Engineer: The target is a bacterial MerR-type helix-turn-helix domain protein: MLYSMKQTCQKVGMTYEALKFYCNQGLVPNVKRDKNNYRVFDEHDIEWIKGLICLKRCGMSLADMKHYLALCLKGKSSIPQRKEILTKQRDFLVKKMENLQEDIAYIDGKQNYYDDVLSGKIQYTSNLIHTDEE

The starting design is a 91-residue minibinder: GEGEDDPFDKLSDDAQELLATLFFPINGAQVDGTLSLIDKALKNPEEIFSSLGEEQREAAFPTLQRIKEKLSNGEDISEEVEELRKILLGN

Backbone model:
Amino acid sequence: MLYSMKQTCQKVGMTYEALKFYCNQGLVPNVKRDKNNYRVFDEHDIEWIKGLICLKRCGMSLADMKHYLALCLKGKSSIPQRKEILTKQRDFLVKKMENLQEDIAYIDGKQNYYDDVLSGKIQYTSNLIHTDEE
Amino acid sequence: GEGEDDPFDKLSDDAQELLATLFFPINGAQVDGTLSLIDKALKNPEEIFSSLGEEQREAAFPTLQRIKEKLSNGEDISEEVEELRKILLGN
């Protein structure tokens, strides 16, 4: 079954401009054109595009996505190199997750402090106003 | 059609990437990269939007600034992105 640009956008959740950009960049290498020179996509193209969307959401750069595609086109022999690219992207995501976890822990600490003040467990202090007068 | 007359195809590669990226749902992993593309366009509008007339470039600049500010604050940019699309691609 073949799908138009519009149908493909609907199936993968992408705008026309985004899909056109990816196609123009060669990131959908097997896409074909019909007799009117319109792009047509098969189910393999759809699944590949869905994969590209996931890589983009993971923060992968355009250059890295192109490099990853070039390796995919070489077949099974490139799997070690593809794993290395994905490992680097995983490490990037883990670092961002760790930074977010630290930020959440700071907020949690502030909330616990405020709970303790309101319950009378500890004394309120402030770096902004004087609290010890009277 | 899709052919040579598509106004999107006349945009520079950087303008195409910016527009395609802004139309994709942006999460936390993508924010810094997206802001970098916006900053590139704000610093070099004559290069990035070389296919546009002066009036279009002048209209795009404040819209990009609003997108940058709202994206930096985690705010919804849908209206501004659609406005930018109309400026860059015409009616």
């Amino acid at each position: 079954m073949l799908y138009s640009m519009k149908q493909t956008c609907q199936k993968v959740g992408m705008t026309y401009e985004a899909l056109k950009f990816y196609c123009n960049q060669g990131l959908v290498p097997n896409v074909k054109r019909d007799k009117n020179n319109y792009r047509v996509f098969d189910e393999h193209d759809i699944e590949w595009i869905k994969g590209l969307i996931c890589l983009k959401r993971c923060g992968m750069s355009l250059a890295d996505m192109k490099h990853y595609l070039a390796l995919c086109l070489k077949g099974k022999s490139s799997i070690p190199q593809r794993k290395e690219i994905l490992t680097k992207q995983r490490d990037f995501l883990v670092k961002k997750m760790e930074n977010l976890q630290e930020d959440i822990a700071y907020i949690d600490g502030k909330q616990n402090y405020y709970d303790d003040v309101l319950s009378g467990k500890i004394q309120y202090t402030s770096n902004l106003i004087h609290t010890d007068e009277e | 059609g899709e052919g040579e007359d598509d106004p999107f195809d006349k945009l520079s590669d950087d303008a195409q990437e910016l527009l395609a990226t802004l139309f994709f749902p942006i999460n936390g992993a993508q924010v810094d990269g997206t802001l970098s593309l916006i900053d590139k366009a704000l610093k070099n509008p004559e290069e990035i939007f070389s296919s546009l007339g002066e009036e279009q470039r002048e209209a795009a600049f404040p819209t990009l600034q609003r997108i940058k500010e709202k994206l930096s604050n985690g705010e919804d940019i849908s209206e501004e992105v659609e406005e930018l699309r109309k400026i860059l691609l015409g009616n």

How does it sit?

Analyst: Every structure and binding effect here is computed, not measured. The binder's opening loop reaches target Tyr16, Lys20, Tyr38 and Arg39, and its first helix lies against target Glu17, Ala18 and Phe21. The next loop and second helix meet target Arg57 and Lys96, while binder Arg85 pairs with target Glu17.

Engineer: Does D9Y leave binding unchanged?

Analyst: No, predicted binding drops sharply. Binder Asp9, in the opening loop, forms a salt bridge with target Lys20. Tyrosine removes the charge and adds bulk, either of which could matter, but the variant cannot be placed reliably.

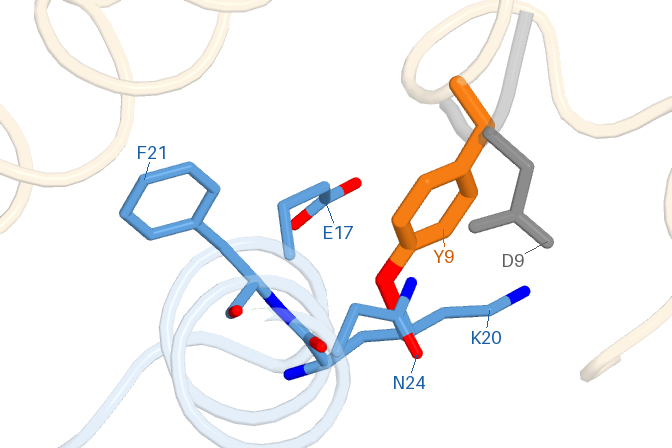
D9Y, with the old side chain gray, the new one orange, and target Glu17, Lys20, Phe21 and Asn24 blue. The close-ups each come from a single predicted structure, whose polar contacts are dashed; the discussion ignores those that don't recur across predictions.

Engineer: Would F24V help or hurt the interaction?

Analyst: Neither, really, in the predictions. Binder Phe24, in the loop after the first helix, rests against target Ile53, Lys56 and Arg57. Valine only grazes target Thr15 and Ala18, while binder Gln30 gains contact with target Lys56. The ring seems dispensable.

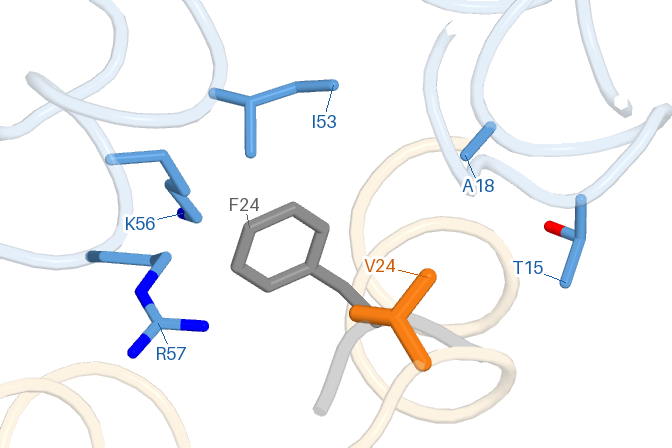
F24V with target Thr15, Ala18, Ile53, Lys56 and Arg57.

Engineer: How's binding affected by Q16T?

Analyst: Negatively, as modelled. Binder Gln16, on the first helix, lies against target Phe21. Threonine is shorter and less suited to helices, which may explain the loss, though its own contacts are uncertain.

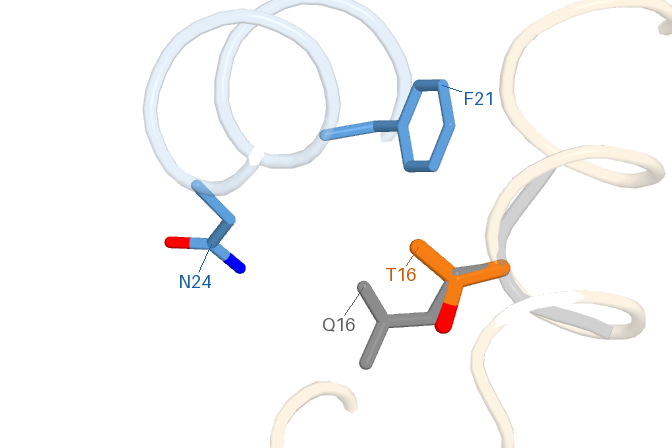
Q16T laid onto the earlier design's pose, with target Phe21 and Asn24.

Engineer: For E17W, which way does binding move, if at all?

Analyst: Downward: predicted binding deteriorates. Binder Glu17 also touches target Phe21 from the first helix. Tryptophan may be too bulky there, but no dependable arrangement emerges to confirm that.

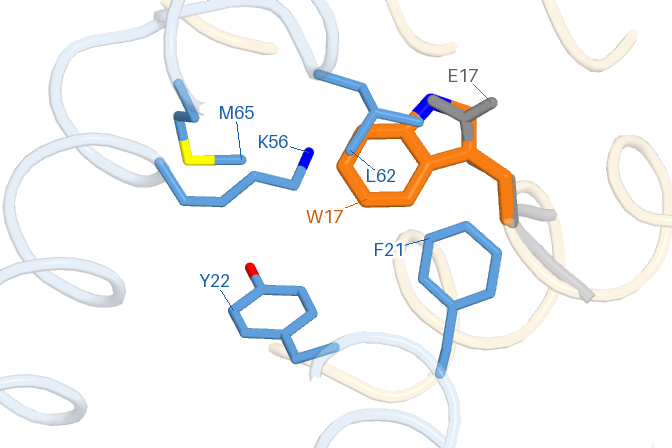
E17W with target Phe21, Tyr22, Lys56, Leu62 and Met65.

Engineer: Does N27Q leave binding unchanged?

Analyst: Yes, essentially, as computed. Binder Asn27, in the loop before the second helix, hydrogen-bonds to the backbone of target Arg57. The longer glutamine merely brushes that residue. Binder Phe8 also loses contact with target Lys20, while binder Gln30 gains target Lys56, perhaps compensating.

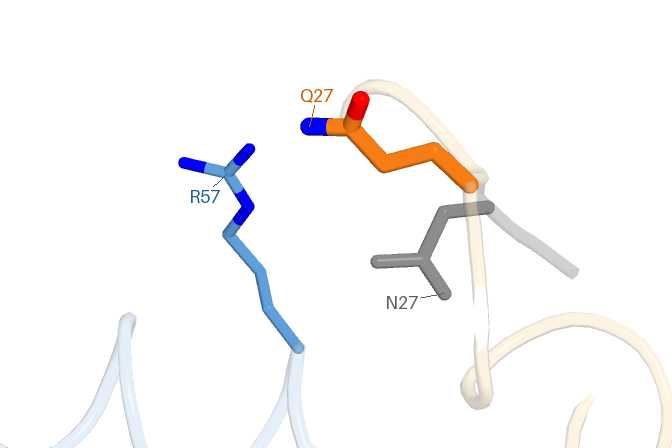
N27Q with target Arg57.

Engineer: Would Q16L help or hurt?

Analyst: It is predicted to hurt. Leucine suits helices and might be expected to keep the contact with target Phe21, yet the variant has no trustworthy placement. Since threonine also loses, glutamine's combination of reach and polar tip may be what matters.

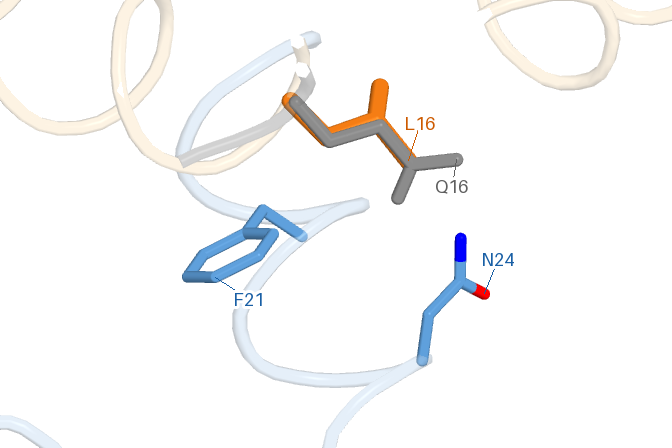
Q16L laid onto the earlier design's pose, with target Phe21 and Asn24.

Engineer: How's binding affected by D32Q?

Analyst: It isn't, really, in the predictions. Binder Asp32, on the second helix, forms a salt bridge with target Lys96, whereas glutamine finds no lasting partner. The backbone of binder Phe23 gains a hydrogen bond to target Thr15, and binder Gln30 meets target Lys56. Either these compensate or the bridge adds little.

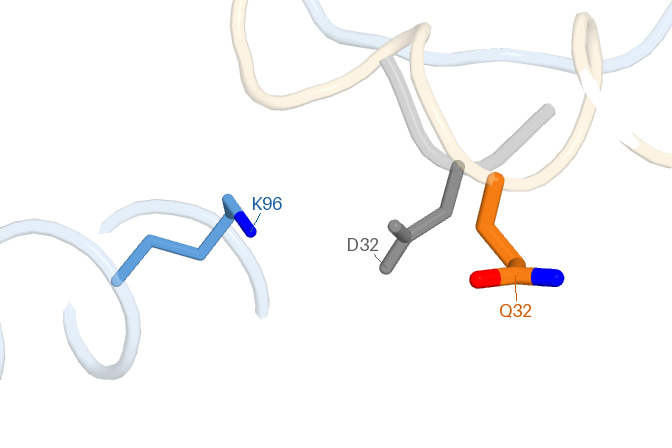
D32Q with target Lys96.

Engineer: For F24Q, what is the direction of any change?

Analyst: Upward: predicted binding improves greatly. Binder residue 24 leaves target Ile53, Lys56 and Arg57 to nestle against target Met14, Thr15 and Ala18, hydrogen-bonding to both the backbone and side chain of Thr15. Neither phenylalanine nor valine has a side chain capable of that, which likely explains the gain.

Elsewhere, binder Gly1 and Gln16 gain hydrogen bonds to target Tyr16 and Asn24 respectively, and binder Glu17 reaches target Leu62, though binder Phe23 stops leaning on target Thr15. This variant replaces the start as the running best.

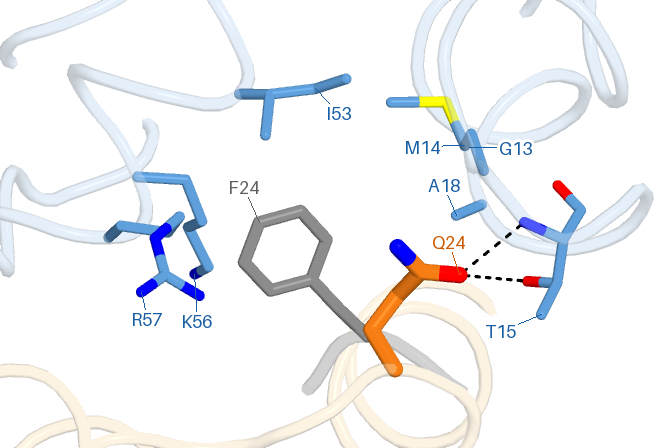
F24Q with target Gly13, Met14, Thr15, Ala18, Ile53, Lys56 and Arg57.

Engineer: Does adding G1F leave binding unchanged?

Analyst: Yes, modelled binding is about the same. At the binder's tip, a backbone hydrogen bond to target Tyr16 gives way to one with target Asn37. The ring appears to add nothing.

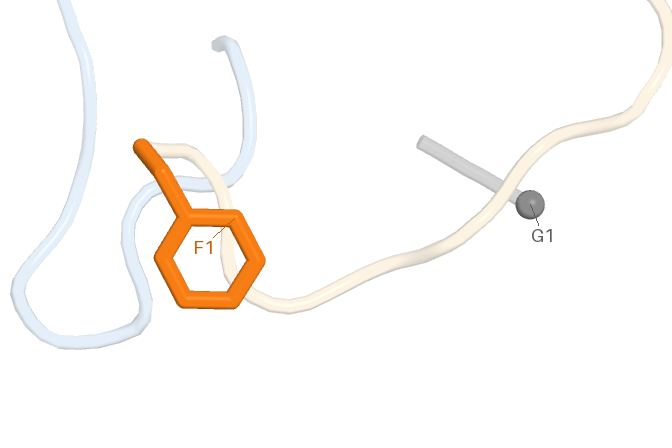
G1F, with the old binder laid onto the new pose and no target residue near enough to draw.

Engineer: Would Q30W help or hurt?

Analyst: Hurt, and badly, by prediction. Binder Gln30, on the second helix, lies along target Lys56 and Arg57, while tryptophan holds no stable contact. Packing also disappears between binder Glu17, Gln24 and Ala29 and target Leu62, Thr15 and Cys58 respectively. Although binder Gln24 gains a hydrogen bond to the backbone of target Gly13, the large ring seems to unsettle the wider interface.

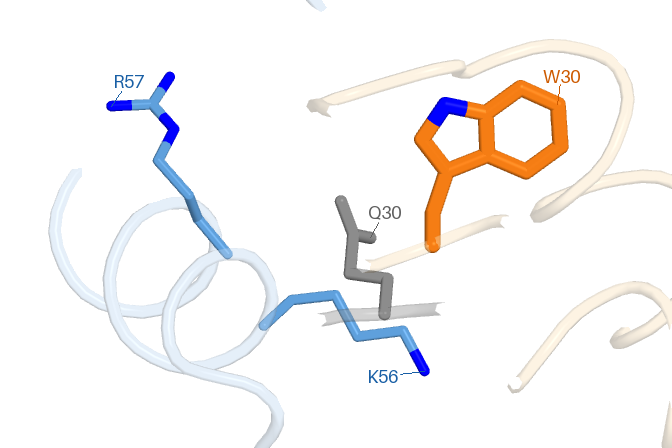
Q30W with target Lys56 and Arg57.

Engineer: How's binding affected by N27S?

Analyst: Positively, as computed. Binder Ser27 keeps asparagine's hydrogen bond to the backbone of target Arg57 and also tucks against that residue. A small polar side chain may let the loop sit closer, whereas the longer glutamine brings no gain. N27S joins F24Q in the running best.

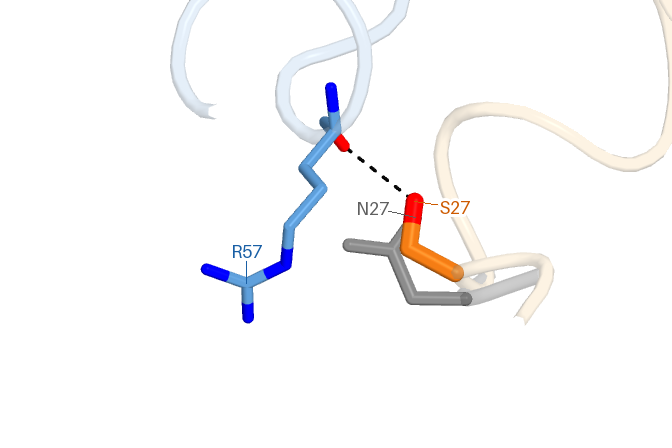
N27S with target Arg57.

Engineer: For E4N, does binding shift in either direction?

Analyst: No real shift is predicted. Binder Glu4, in the opening loop, only skims target Tyr38, and asparagine has no consistent partner, so there is apparently little to lose.

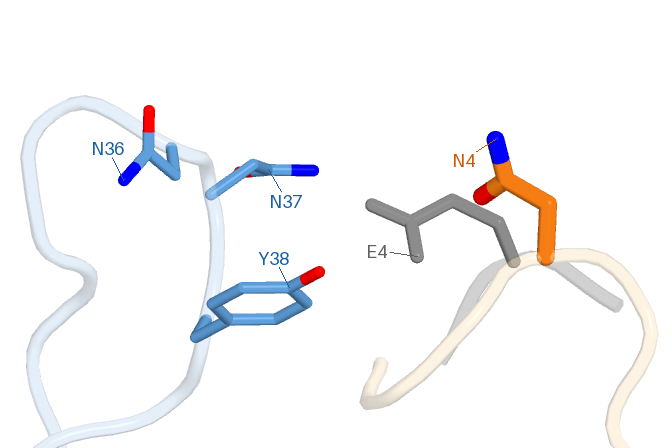
E4N with target Asn36, Asn37 and Tyr38.

Engineer: Does F23S leave binding unchanged?

Analyst: No, predicted binding goes up. Binder Phe23, ending the first helix, rests on target Glu17 and bonds through its backbone to target Thr15. Serine both hydrogen-bonds to Thr15 and sits against it, so a small hydroxyl group may suit this polar spot better.

Binder Leu19 takes over from Leu89 against target Glu17, while binder Glu2 and Gln24 lose their packing against target Met5 and Thr15 respectively. This step's mutation is carried into the running best.

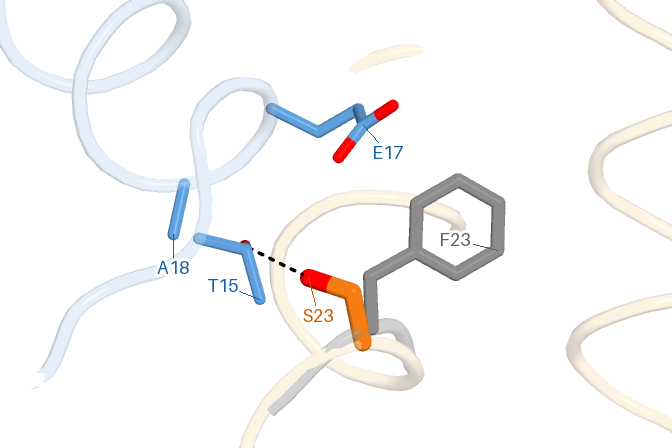
F23S with target Thr15, Glu17 and Ala18.

Engineer: Would D13E help or hurt?

Analyst: Neither, really, as modelled. Binder Asp13, on the first helix, hardly reaches target Phe21 and Gln25. The longer glutamate lies against Gln25 and hydrogen-bonds to it. The contacts don't explain why that brings no benefit.

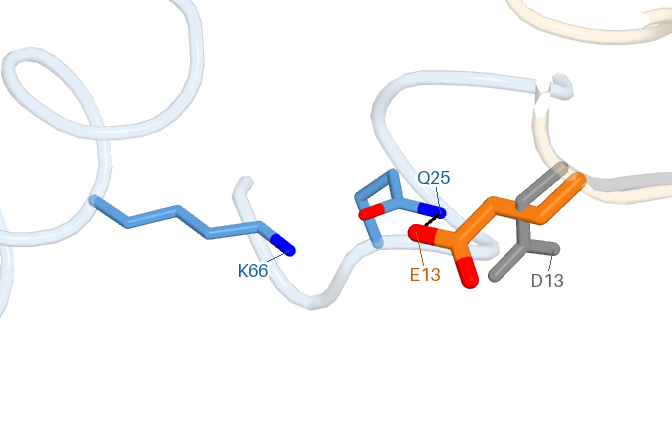
D13E with target Gln25 and Lys66.

Engineer: How's binding affected by E2W?

Analyst: Hardly at all, by prediction. Binder Glu2, in the opening loop, forms salt bridges with target Arg33 and Arg39, touches target Tyr38 and bonds to the Arg39 backbone. Tryptophan instead lies against target Met5, Lys6 and Tyr16, possibly an even trade of charge pairing for buried surface.

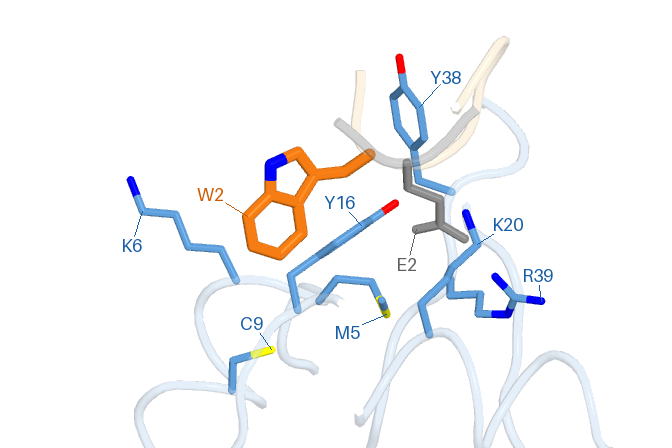
E2W with target Met5, Lys6, Tyr16, Tyr38 and Arg39.

Engineer: For F8M, which way does binding move, if at all?

Analyst: Neither way appreciably, as computed. Binder Phe8, in the opening loop, covers target Glu17, Lys20 and Phe21. Methionine keeps the first two, and its flexible hydrophobic chain seems an adequate substitute.

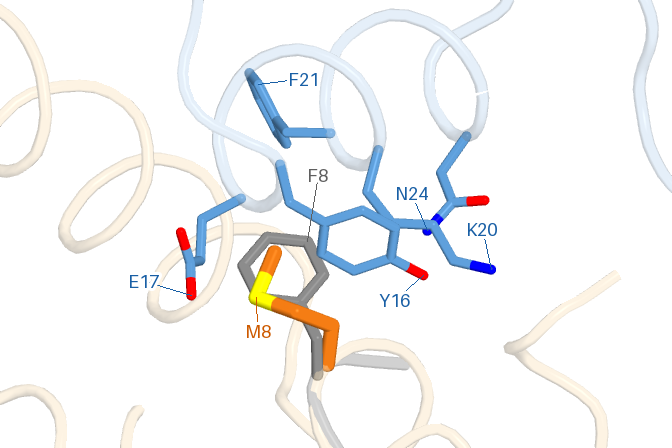
F8M with target Tyr16, Glu17, Lys20, Phe21 and Asn24.

Engineer: Which design ranks highest overall?

Analyst: F23S/F24Q/N27S, predicted to bind far better than the start, with a confidently modelled interface: GEGEDDPFDKLSDDAQELLATLSQPISGAQVDGTLSLIDKALKNPEEIFSSLGEEQREAAFPTLQRIKEKLSNGEDISEEVEELRKILLGN

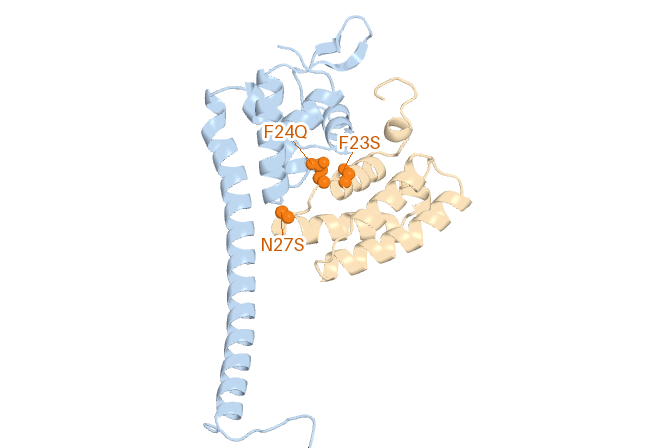
The whole final complex, with the target pale blue, the binder pale orange and the F23S/F24Q/N27S side chains as orange spheres.

Engineer: What does this target want from a binder?

Analyst: The predictions favor well-sized polar side chains where the binder's first helix runs into the following loop: serine at 23 and glutamine at 24 to hydrogen-bond around target Thr15, and serine at 27 to meet the backbone of target Arg57. They also favor keeping binder Asp9 paired with target Lys20, binder Gln16 against target Phe21 and Asn24, binder Glu17 against target Phe21, and binder Gln30 along target Lys56 and Arg57.

They argue against large aromatics at binder positions 9, 17 and 30, and against threonine or leucine at 16. Binder positions 1, 2, 4, 8, 13 and 32 each tolerate the mutation tried, so a contact gained or lost does not by itself change predicted binding.